# Reading a Nanobody Interface on Aspartate Racemase

The target is a bacterial aspartate racemase, an enzyme that interconverts the L and D forms of aspartate. The chain modelled here may be one domain of the full protein.

Target sequence: MKTIGLLGTAFTMEQAFYKGRLADRYGLDVIVPDAADRRQVHDIIYNELCLGKVAPESKAAYLKIVDQLRQRGAEGVILGCTEIGLLIDGSDTAVPLFDTARIHAAKAVDRALSAKVDA

The binder is a nanobody, a single antibody domain that usually grips its target with three variable loops, CDR1, CDR2 and CDR3, held on a framework. Both chains are numbered sequentially from their first residue.

Starting nanobody: QVQLVESGGGLVQAGDSLRLSCAASGRSFEDYEMGWFRQAPGKERERVASIMPSGGSADYADSVKGRFTISRDNAKRTLYLQMNTLKPEDTAVYYCAAESEFGSFYWGQGTQVTVSS

Backbone model:
């Protein structure tokens, strides 16, 4: 897997640390939606998903964005916010989805490596 | 996890200002995207403002733009909401929230703000 999409809050999608770490550690090219779509992803998390709201229109918007990432070469999409899993899952798309729990383990390893280097 | 405790709520008159604080305990405050939410009587909880871990970028609901300012002091592990020109419509329980970079939201217990006309 060489190109992977990332969805999350605006901070998550735009944080150079997050994207750079995946590229360096796993040989992955991380892509995110364009600015307008990043805003929509972010707003749905903050206005709906973190509050437990699941709307069909928001699901359709997320699936369209996932397909646009696939069209740009993404072979899978990381769901960088646990609440996105309330809205979409693997039954909704042929694009592989990787939830936060799988990334959380990789993040923990990177933090441990960073702490050892710093010490 | 992080534990979040809001303070600074109270009863004020329309036009007044209030400053809410949210003290965070636990790990790595500087890694958390944070925000203020509110729930008015009979309404669903809604986003008021959010701020990046660095404090450099903030986002606001349209209903509060120009009146409210979110800020954070990472050294003091405290999130703030400066609320100016308060209106009766701002009456709500205000909640502090933090989102970890791994995607779970953590919530405070809330502080009541009541704005009488």
């Amino acid at each position: 897997m060489k190109t992977i999409g990332l969805l999350g809050t605006a901070f998550t999608m735009e944080q150079a640390f997050y994207k750079g770490r995946l590229a360096d550690r796993y040989g992955l090219d991380v892509i995110v939606p364009d600015a307008a779509d990043r805003r929509q992803v972010h707003d749905i998390i903050y206005n709906e998903l973190c509050l437990g709201k699941v709307a069909p229109e928001s699901k359709a918007a997320y699936l369209k964005i996932v397909d646009q990432l696939r069209q740009r070469g993404a072979e899978g999409v990381i769901l960088g916010c646990t609440e996105i899993g309330l809205l979409i899952d693997g039954s909704d798309t042929a694009v592989p989805l990787f939830d936060t729990a799988r990334i959380h383990a990789a993040k923990a390893v990177d933090r441990a490596l960073s702490a050892k280097v710093d010490a | 996890q992080v534990q979040l405790v809001e303070s600074g709520g109270g009863l004020v008159q329309a036009g007044d200002s209030l400053r809410l604080s949210c003290a965070a305990s636990g790990r790595s405050f500087e890694d958390y995207e944070m925000g203020w939410f509110r729930q008015a009587p009979g309404k669903e909880r809604e986003r008021v403002a959010s701020i990046m871990p660095s404090g450099g970028s903030a986002d606001y609901a349209d209903s509060v733009k120009g009146r409210f300012t979110i800020s954070r002091d990472n050294a003091k592990r405290t999130l703030y909401l400066q609320m100016n020109t308060l209106k009766p419509e701002d009456t709500a329980v205000y909640y502090c929230a933090a989102e970890s970079e791994f995607g779970s939201f953590y919530w405070g217990q809330g502080t009541q703000v009541t704005v009488s006309s």

The site mixes oily and charged surface. Target residues Phe11, Ile45, Tyr46, Cys50 and Leu51 offer nonpolar or aromatic contact, while Arg39, Asp43, Lys53, Lys107 and Arg111 bring charge. In the starting model, the binder's Phe105 in CDR3 rests against Ile45, Tyr46 and Cys50. Met52 and Pro53 in CDR2 cover Phe11, and Glu33 in CDR1 hydrogen-bonds to Thr9 and Tyr46. Framework residues join in: Glu44 forms a salt bridge with Lys53, and Arg47 forms one with Asp43.

All structures and binding effects described here are computed estimates, and only experiments could confirm them.

Each round changes the working design, the best-ranked version so far. A change is carried forward only if it ranks above that design.

## Round 1: glutamate 101 to threonine

This CDR3 change scores far above the starting design in the predictions, and it is carried forward. Glu101 makes only marginal contact with the target's Thr12 and Gly80, whereas Thr101 sits firmly against Thr12. Next door, Phe102 gives up His104 but gains Leu6 and Ile78, plus a backbone-to-backbone hydrogen bond with Gly80. A likely reason is that a small, uncharged side chain suits this mostly neutral patch better than a charged one.

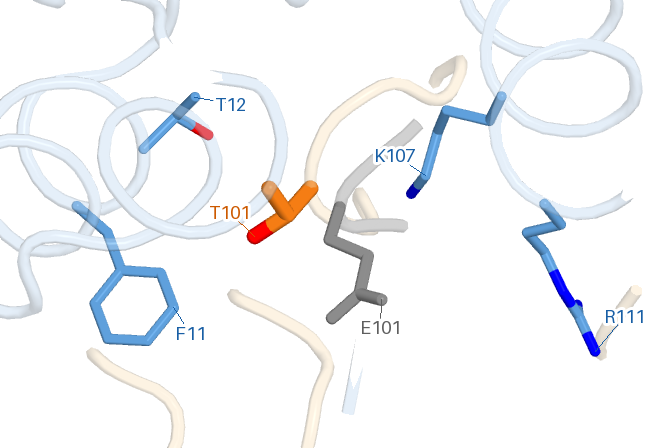
Glutamate 101 to threonine, with the old side chain in gray, the new one in orange and target residues Phe11, Thr12, Lys107 and Arg111 in blue. Dashes in these pictures mark polar contacts in a single prediction; the text goes by what most predictions agree on, which may be fewer bonds.

## Round 2: glutamate 33 to serine, with serine 50 to leucine

The pair, one change in CDR1 and one in CDR2, is computed to be unfavorable, so the working design stays. Ser33 still touches Phe11 but loses Glu33's hydrogen bonds to Thr9 and Tyr46. Leu50 stays against Tyr46, as Ser50 was. Nearby, Arg47 loses its salt bridge with Asp43 and its contact with Tyr46. Serine's short, uncharged side chain may be unable to replace glutamate's reach, but the two changes were never separated.

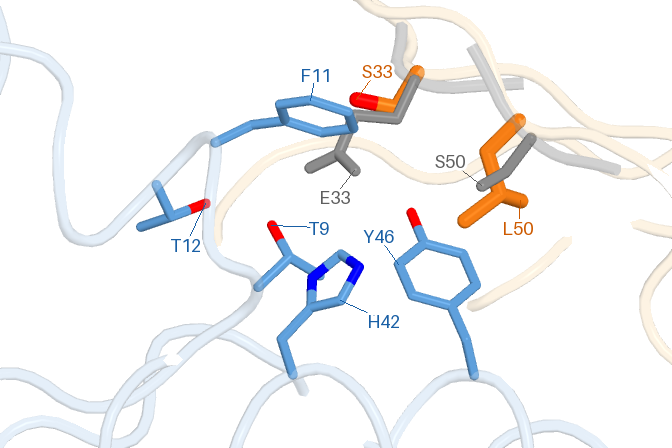
Glutamate 33 to serine and serine 50 to leucine, near target residues Thr9, Phe11, Thr12, His42 and Tyr46.

## Round 3: proline 53 to leucine

Predicted affinity decreases by a large margin with this CDR2 change, and proline is kept. Both side chains rest on the target's Phe11, so the direct contact survives. The losses lie elsewhere: Glu33 leaves Thr9, Arg47 drops its salt bridge with Asp43, and Phe105 moves off Cys81. Leucine is bulkier and more flexible than proline, which may disturb the surrounding fit.

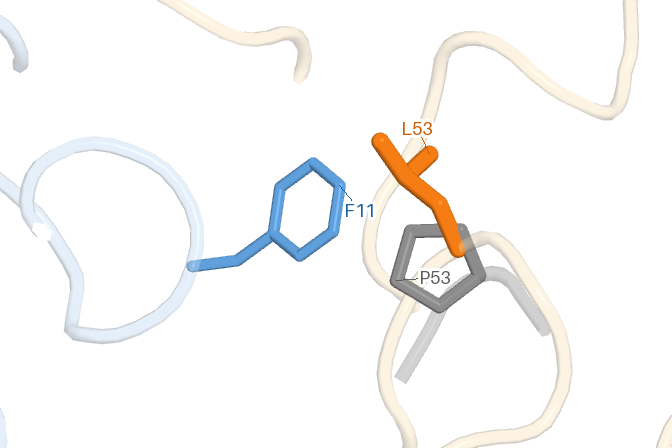
Proline 53 to leucine, beside target residue Phe11.

## Round 4: serine 104 to asparagine, with phenylalanine 105 to methionine

Together these CDR3 changes score far below the working design, and neither is kept. Before them, Ser104 hydrogen-bonds to Thr82, while Phe105 covers Ile45, Tyr46, Cys50, Cys81 and Glu83 and hydrogen-bonds to Glu83 through its backbone. The model cannot place either new side chain reliably, so there are no new contacts to compare. One plausible factor is the loss of the aromatic ring at 105, though the pair cannot be untangled.

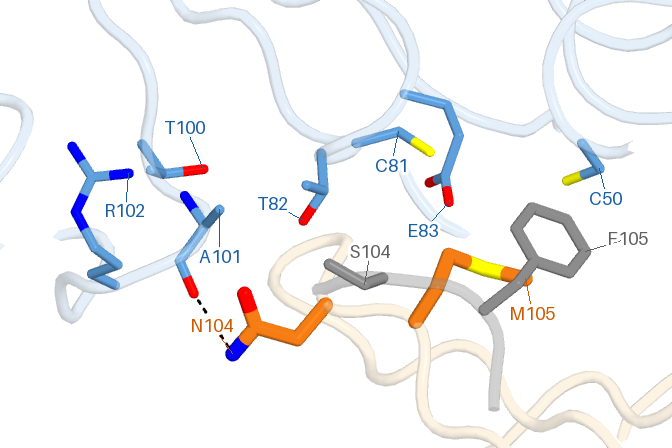
Serine 104 to asparagine and phenylalanine 105 to methionine, near target residues Cys50, Cys81, Thr82, Glu83, Thr100, Ala101 and Arg102.

## Round 5: serine 104 to lysine, with phenylalanine 105 to histidine

This second pair at the same positions is also computed to be strongly unfavorable, leaving the working design as it was. Again, neither new residue has a dependable position in the model, so what replaces the original contacts is unknown. Histidine keeps an aromatic ring but is more polar than phenylalanine, which may fit poorly among Ile45, Tyr46 and Cys50. Lysine 104 could equally be at fault.

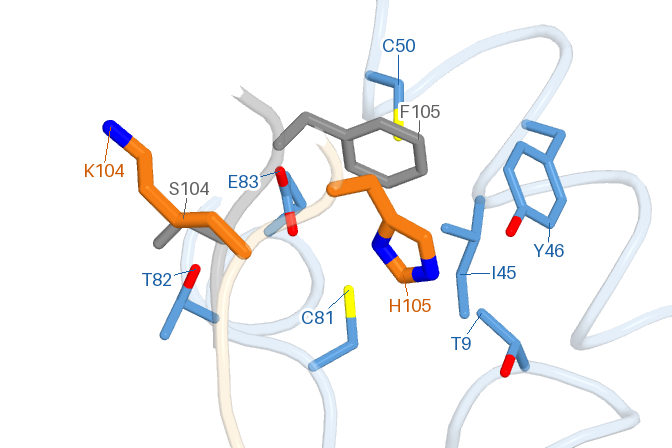
Serine 104 to lysine and phenylalanine 105 to histidine, near target residues Thr9, Ile45, Tyr46, Cys50, Cys81, Thr82 and Glu83.

## Round 6: phenylalanine 102 to tyrosine

Tyrosine at this CDR3 position scores below phenylalanine, which therefore remains. Phe102 touches Leu6, Ile78 and Gly80. Tyr102 keeps Gly80, including the backbone pairing, but exchanges the two oily residues for Thr12 and Thr100. Neighboring Ser104 also loses its hydrogen bond to Thr82. The added hydroxyl makes the side chain more polar, which may be why it no longer rests against Leu6 and Ile78.

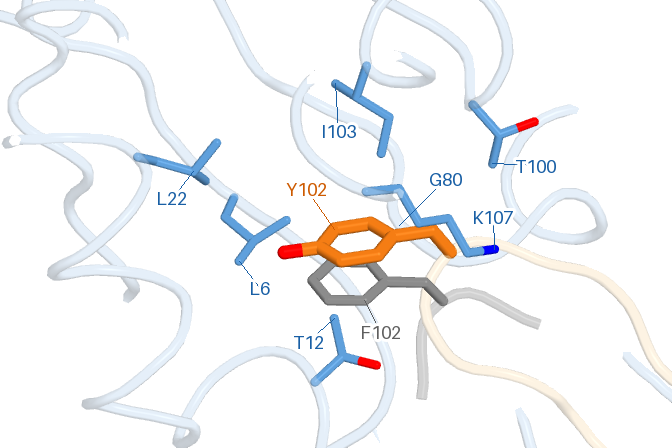
Phenylalanine 102 to tyrosine, near target residues Leu6, Thr12, Leu22, Gly80, Thr100, Ile103 and Lys107.

## Round 7: methionine 52 to phenylalanine

This CDR2 swap leaves the predicted affinity essentially level, so methionine stays. Met52 sits on the target's Phe11; Phe52 does too, and adds Ala10. Against that small gain, the binder's Asp59 now lies close to the target's Asp43, an unfavorable meeting of like charges. Both side chains are large and nonpolar, which probably explains why the exchange matters so little.

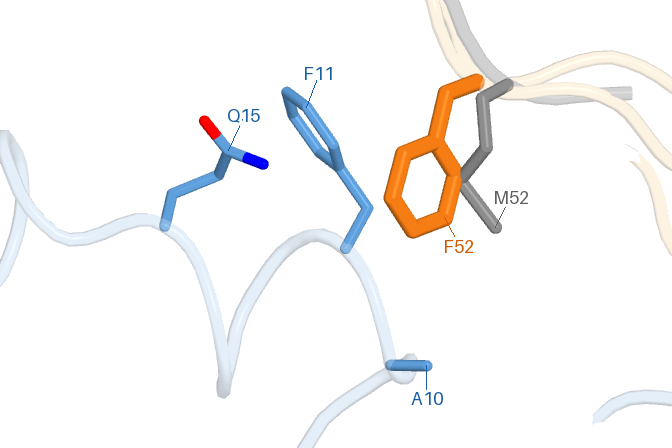
Methionine 52 to phenylalanine, near target residues Ala10, Phe11 and Gln15.

## Round 8: glycine 103 to threonine

Here too the score barely moves, and glycine is retained. In CDR3, residue 103 meets Thr82 through its backbone, and those hydrogen bonds persist with threonine. Around it, Thr101 gains a hydrogen bond to Thr12, while Phe102 loses Leu6 and Ser104 trades its hydrogen bond to Thr82 for simple contact. Because the main link runs through the backbone, a modest side chain may be tolerated.

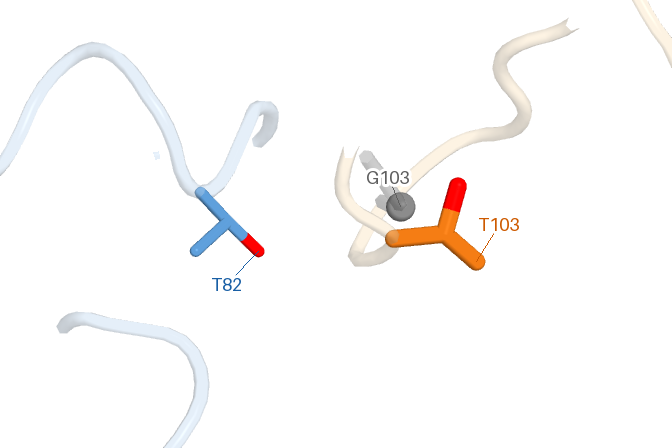
Glycine 103 to threonine, beside target residue Thr82.

## Round 9: phenylalanine 29 to serine, with serine 100 to glutamate

The pair is computed to be favorable, and both changes join the working design. Position 29 lies in CDR1 and position 100 in CDR3, and neither shows a steady target contact before or after in this comparison. The visible gains are indirect: Glu33 hydrogen-bonds to the backbone of Phe11, Glu99 touches Thr9, and Phe102 reaches Tyr18. The contacts do not show which change helps, or whether both do.

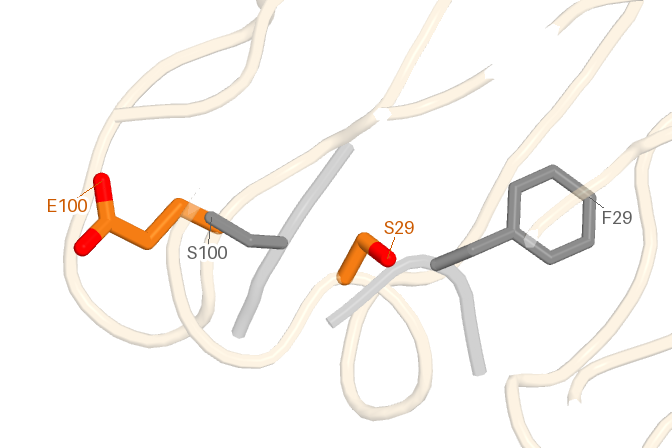
Phenylalanine 29 to serine and serine 100 to glutamate, with no target residue close enough to be drawn.

## Round 10: glutamate 33 to tyrosine

Tyrosine at this CDR1 position scores far below glutamate and is not kept. Glu33 hydrogen-bonds to Thr9, Tyr46 and the backbone of Phe11, and also lies against all three residues. The model gives Tyr33 no trustworthy placement, so its contacts cannot be listed. Tyrosine is larger and lacks glutamate's negative charge, and either difference might upset this polar spot.

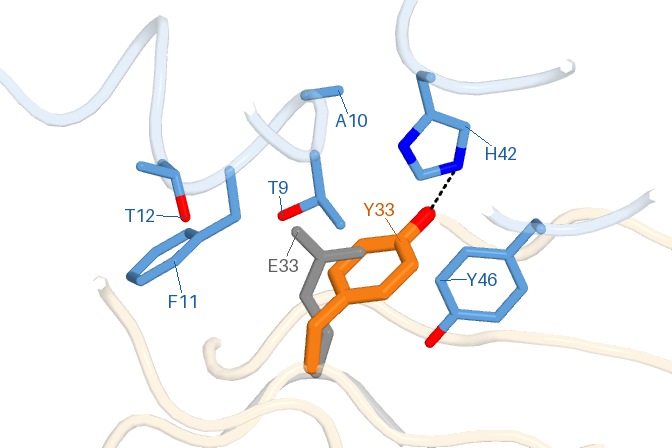
Glutamate 33 to tyrosine, near target residues Thr9, Ala10, Phe11, Thr12, His42 and Tyr46.

## Round 11: glutamate 99 to leucine

Predicted affinity increases with this CDR3 change, and leucine enters the working design. Glu99 touches Thr9; Leu99 lies against Cys81 instead. Glu33 loses its hydrogen bond to the backbone of Phe11, but the binder's Arg47 no longer sits uncomfortably close to the target's Arg39. A nonpolar side chain is a sensible partner for Cys81, which may account for the gain.

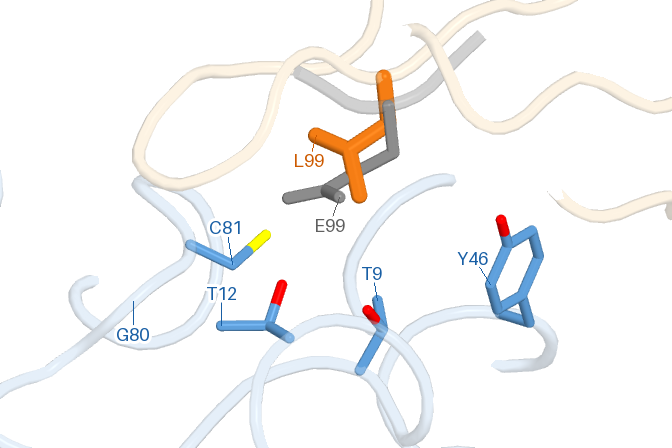
Glutamate 99 to leucine, near target residues Thr9, Thr12, Tyr46, Gly80 and Cys81.

## Round 12: glutamate 33 to asparagine, with phenylalanine 102 to leucine

This combination is computed to be far less favorable, so both original residues remain. Asn33 keeps Thr9 but loses Tyr46 and Phe11. Leu102 holds on to Tyr18 and Gly80, yet gives up Leu6, Thr12, Ile78 and Ile103, along with a backbone hydrogen bond to His104. Both new side chains are smaller or shorter, which fits the reduced contact, but the cost cannot be divided between them.

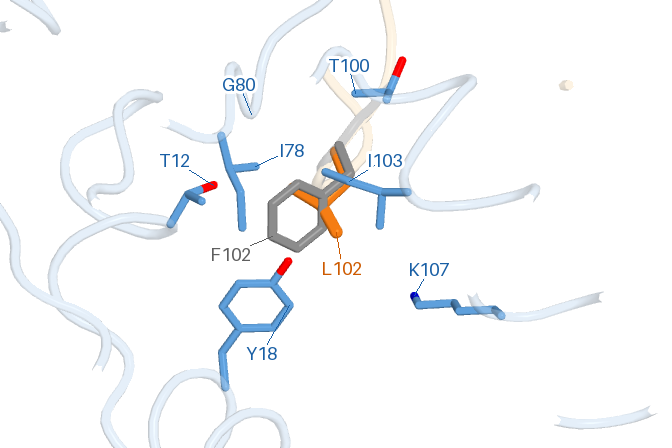
Glutamate 33 to asparagine and phenylalanine 102 to leucine, with target residues Thr12, Tyr18, Ile78, Gly80, Thr100, Ile103 and Lys107 drawn around position 102.

## Round 13: phenylalanine 102 to methionine

Methionine matches phenylalanine closely in the predictions, and with no clear gain the working design is unchanged. That is surprising from the contacts alone: Met102 keeps Gly80 and adds Thr100, but loses Leu6, Thr12, Tyr18, Ile78, Ile103 and the backbone bond to His104. Methionine is still sizable and nonpolar, which may be enough here. The listed contacts do not fully explain the tie.

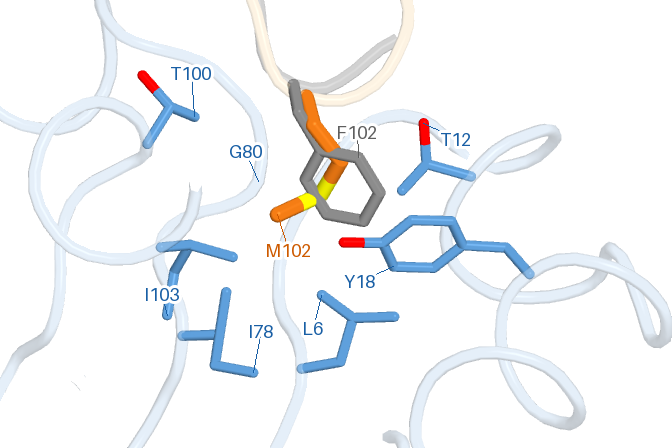
Phenylalanine 102 to methionine, near target residues Leu6, Thr12, Tyr18, Ile78, Gly80, Thr100 and Ile103.

## Round 14: leucine 99 to lysine, with phenylalanine 105 to tyrosine

The two CDR3 changes together score far below the working design and are dropped. Lys99 still touches Cys81 and adds Thr9. Tyr105 keeps Ile45, Tyr46, Cys50 and Glu83, losing only Cys81. Nearby, Thr101 leaves Thr12 and Phe102 leaves Leu6. Both changes add polarity to a largely nonpolar area, a possible cause, but the contact losses look modest beside the size of the drop.

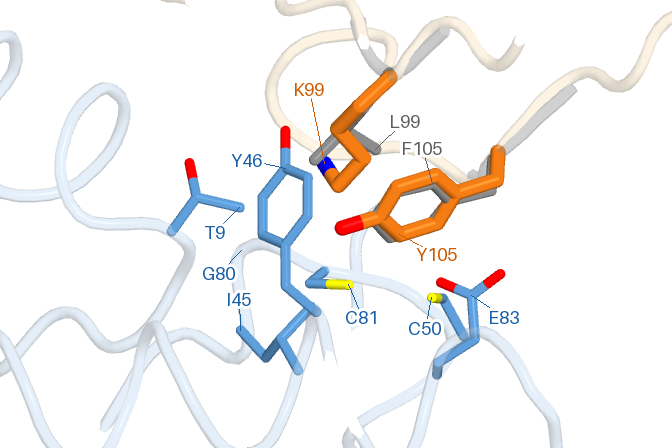
Leucine 99 to lysine and phenylalanine 105 to tyrosine, near target residues Thr9, Ile45, Tyr46, Cys50, Gly80, Cys81 and Glu83.

## Round 15: threonine 101 to valine, with glycine 103 to leucine

This CDR3 pair is computed to be unfavorable, and the working design stands. Thr101 touches Thr12 and Tyr18, hydrogen-bonds to Tyr18, and uses its backbone to reach Lys107. Val101 keeps Tyr18 and gains Phe11, but has none of those hydrogen bonds. Leu103 retains its backbone pairing with Thr82, while Ser104 loses its bond there. Valine has no hydroxyl to offer Tyr18, a plausible part of the loss, though leucine 103 may contribute.

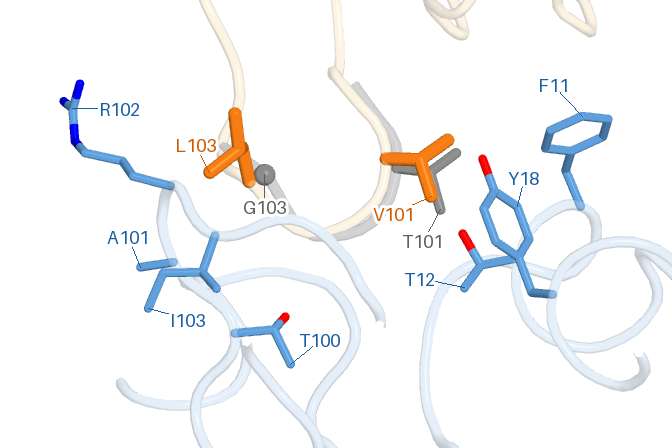
Threonine 101 to valine and glycine 103 to leucine, near target residues Phe11, Thr12, Tyr18, Thr100, Ala101, Arg102 and Ile103.

## Round 16: serine 28 to asparagine

The score is practically the same with this CDR1 change, and serine is kept. Neither residue makes a steady contact with the target, and no other contact shifts. Exchanging one small polar side chain for another at the edge of the interface would be expected to have little effect.

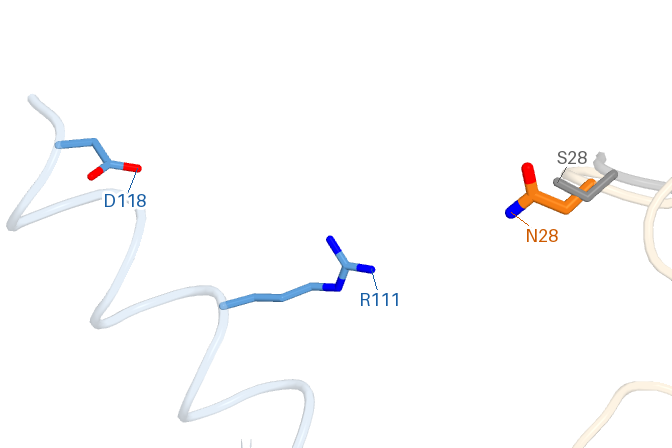
Serine 28 to asparagine, with target residues Arg111 and Asp118.

## Round 17: phenylalanine 105 to leucine

Changed alone, this CDR3 residue sends the predicted affinity sharply down, so phenylalanine stays. Leu105 still touches Cys50 and Glu83 but loses Ile45, Tyr46, Cys81 and the backbone hydrogen bond to Glu83. Glu44 also loses some of its contact with Lys53. Leucine is nonpolar but smaller and not aromatic, so it probably covers this surface less well.

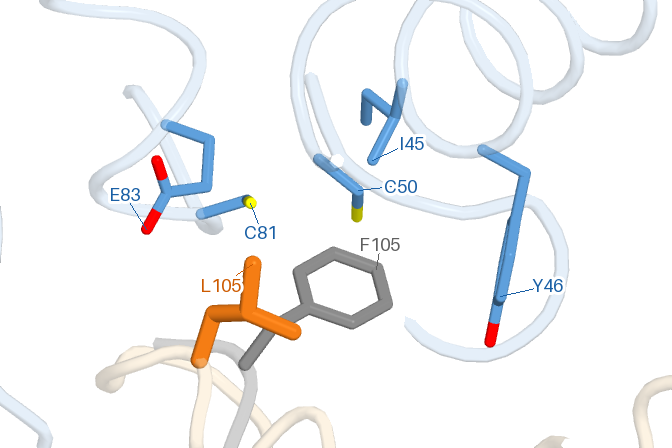
Phenylalanine 105 to leucine, near target residues Ile45, Tyr46, Cys50, Cys81 and Glu83.

## The final design

The best-ranked design is the one left by round 11. It carries four changes from the start: phenylalanine 29 to serine, glutamate 99 to leucine, serine 100 to glutamate and glutamate 101 to threonine. It scores far above the starting nanobody in the predictions.

Final nanobody: QVQLVESGGGLVQAGDSLRLSCAASGRSSEDYEMGWFRQAPGKERERVASIMPSGGSADYADSVKGRFTISRDNAKRTLYLQMNTLKPEDTAVYYCAALETFGSFYWGQGTQVTVSS

In its final model, Glu100 forms salt bridges with the target's Lys107 and Arg111, a contact that was not steady in the round 9 comparison.

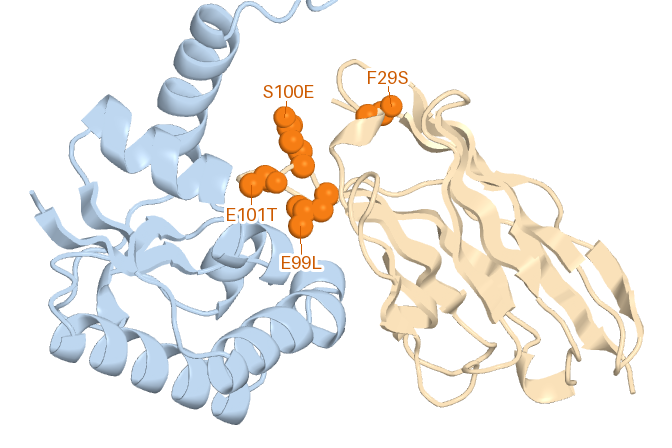
The whole final complex, with the target in pale blue, the binder in pale orange and the side chains that differ from the start as orange spheres.

## What this target wants from a binder

The predictions favor a CDR3 that is mainly nonpolar where it meets the target. Position 105 is the clearest anchor: it wants phenylalanine against Ile45, Tyr46, Cys50 and Cys81. Leucine alone is heavily penalized, and methionine, histidine and tyrosine all fare badly in pairs. Position 102 favors a large nonpolar side chain. Methionine does as well as phenylalanine, tyrosine does worse, and leucine's failure is clouded by its partner change.

At 101, small and uncharged threonine is strongly preferred to glutamate; valine remains uncertain because it was tried only in a pair. Leucine beats glutamate at 99, beside Cys81. Position 103 tolerates threonine while its backbone holds Thr82. An acidic residue at 100 may suit the target's basic Lys107 and Arg111, but its benefit was never separated from that of serine 29.

In CDR1, glutamate 33 is worth keeping for its polar contacts with Thr9 and Tyr46: tyrosine is strongly disfavored, and serine and asparagine fall short in pairs. In CDR2, proline 53 is clearly preferred to leucine over Phe11, whereas position 52 accepts either methionine or phenylalanine. Framework residues Glu44 and Arg47 supply salt bridges to Lys53 and Asp43 in the model, but were never varied.

Above all, the predictions advise against shrinking or replacing phenylalanine 105, adding polarity at 102, or putting a bulky tyrosine at 33.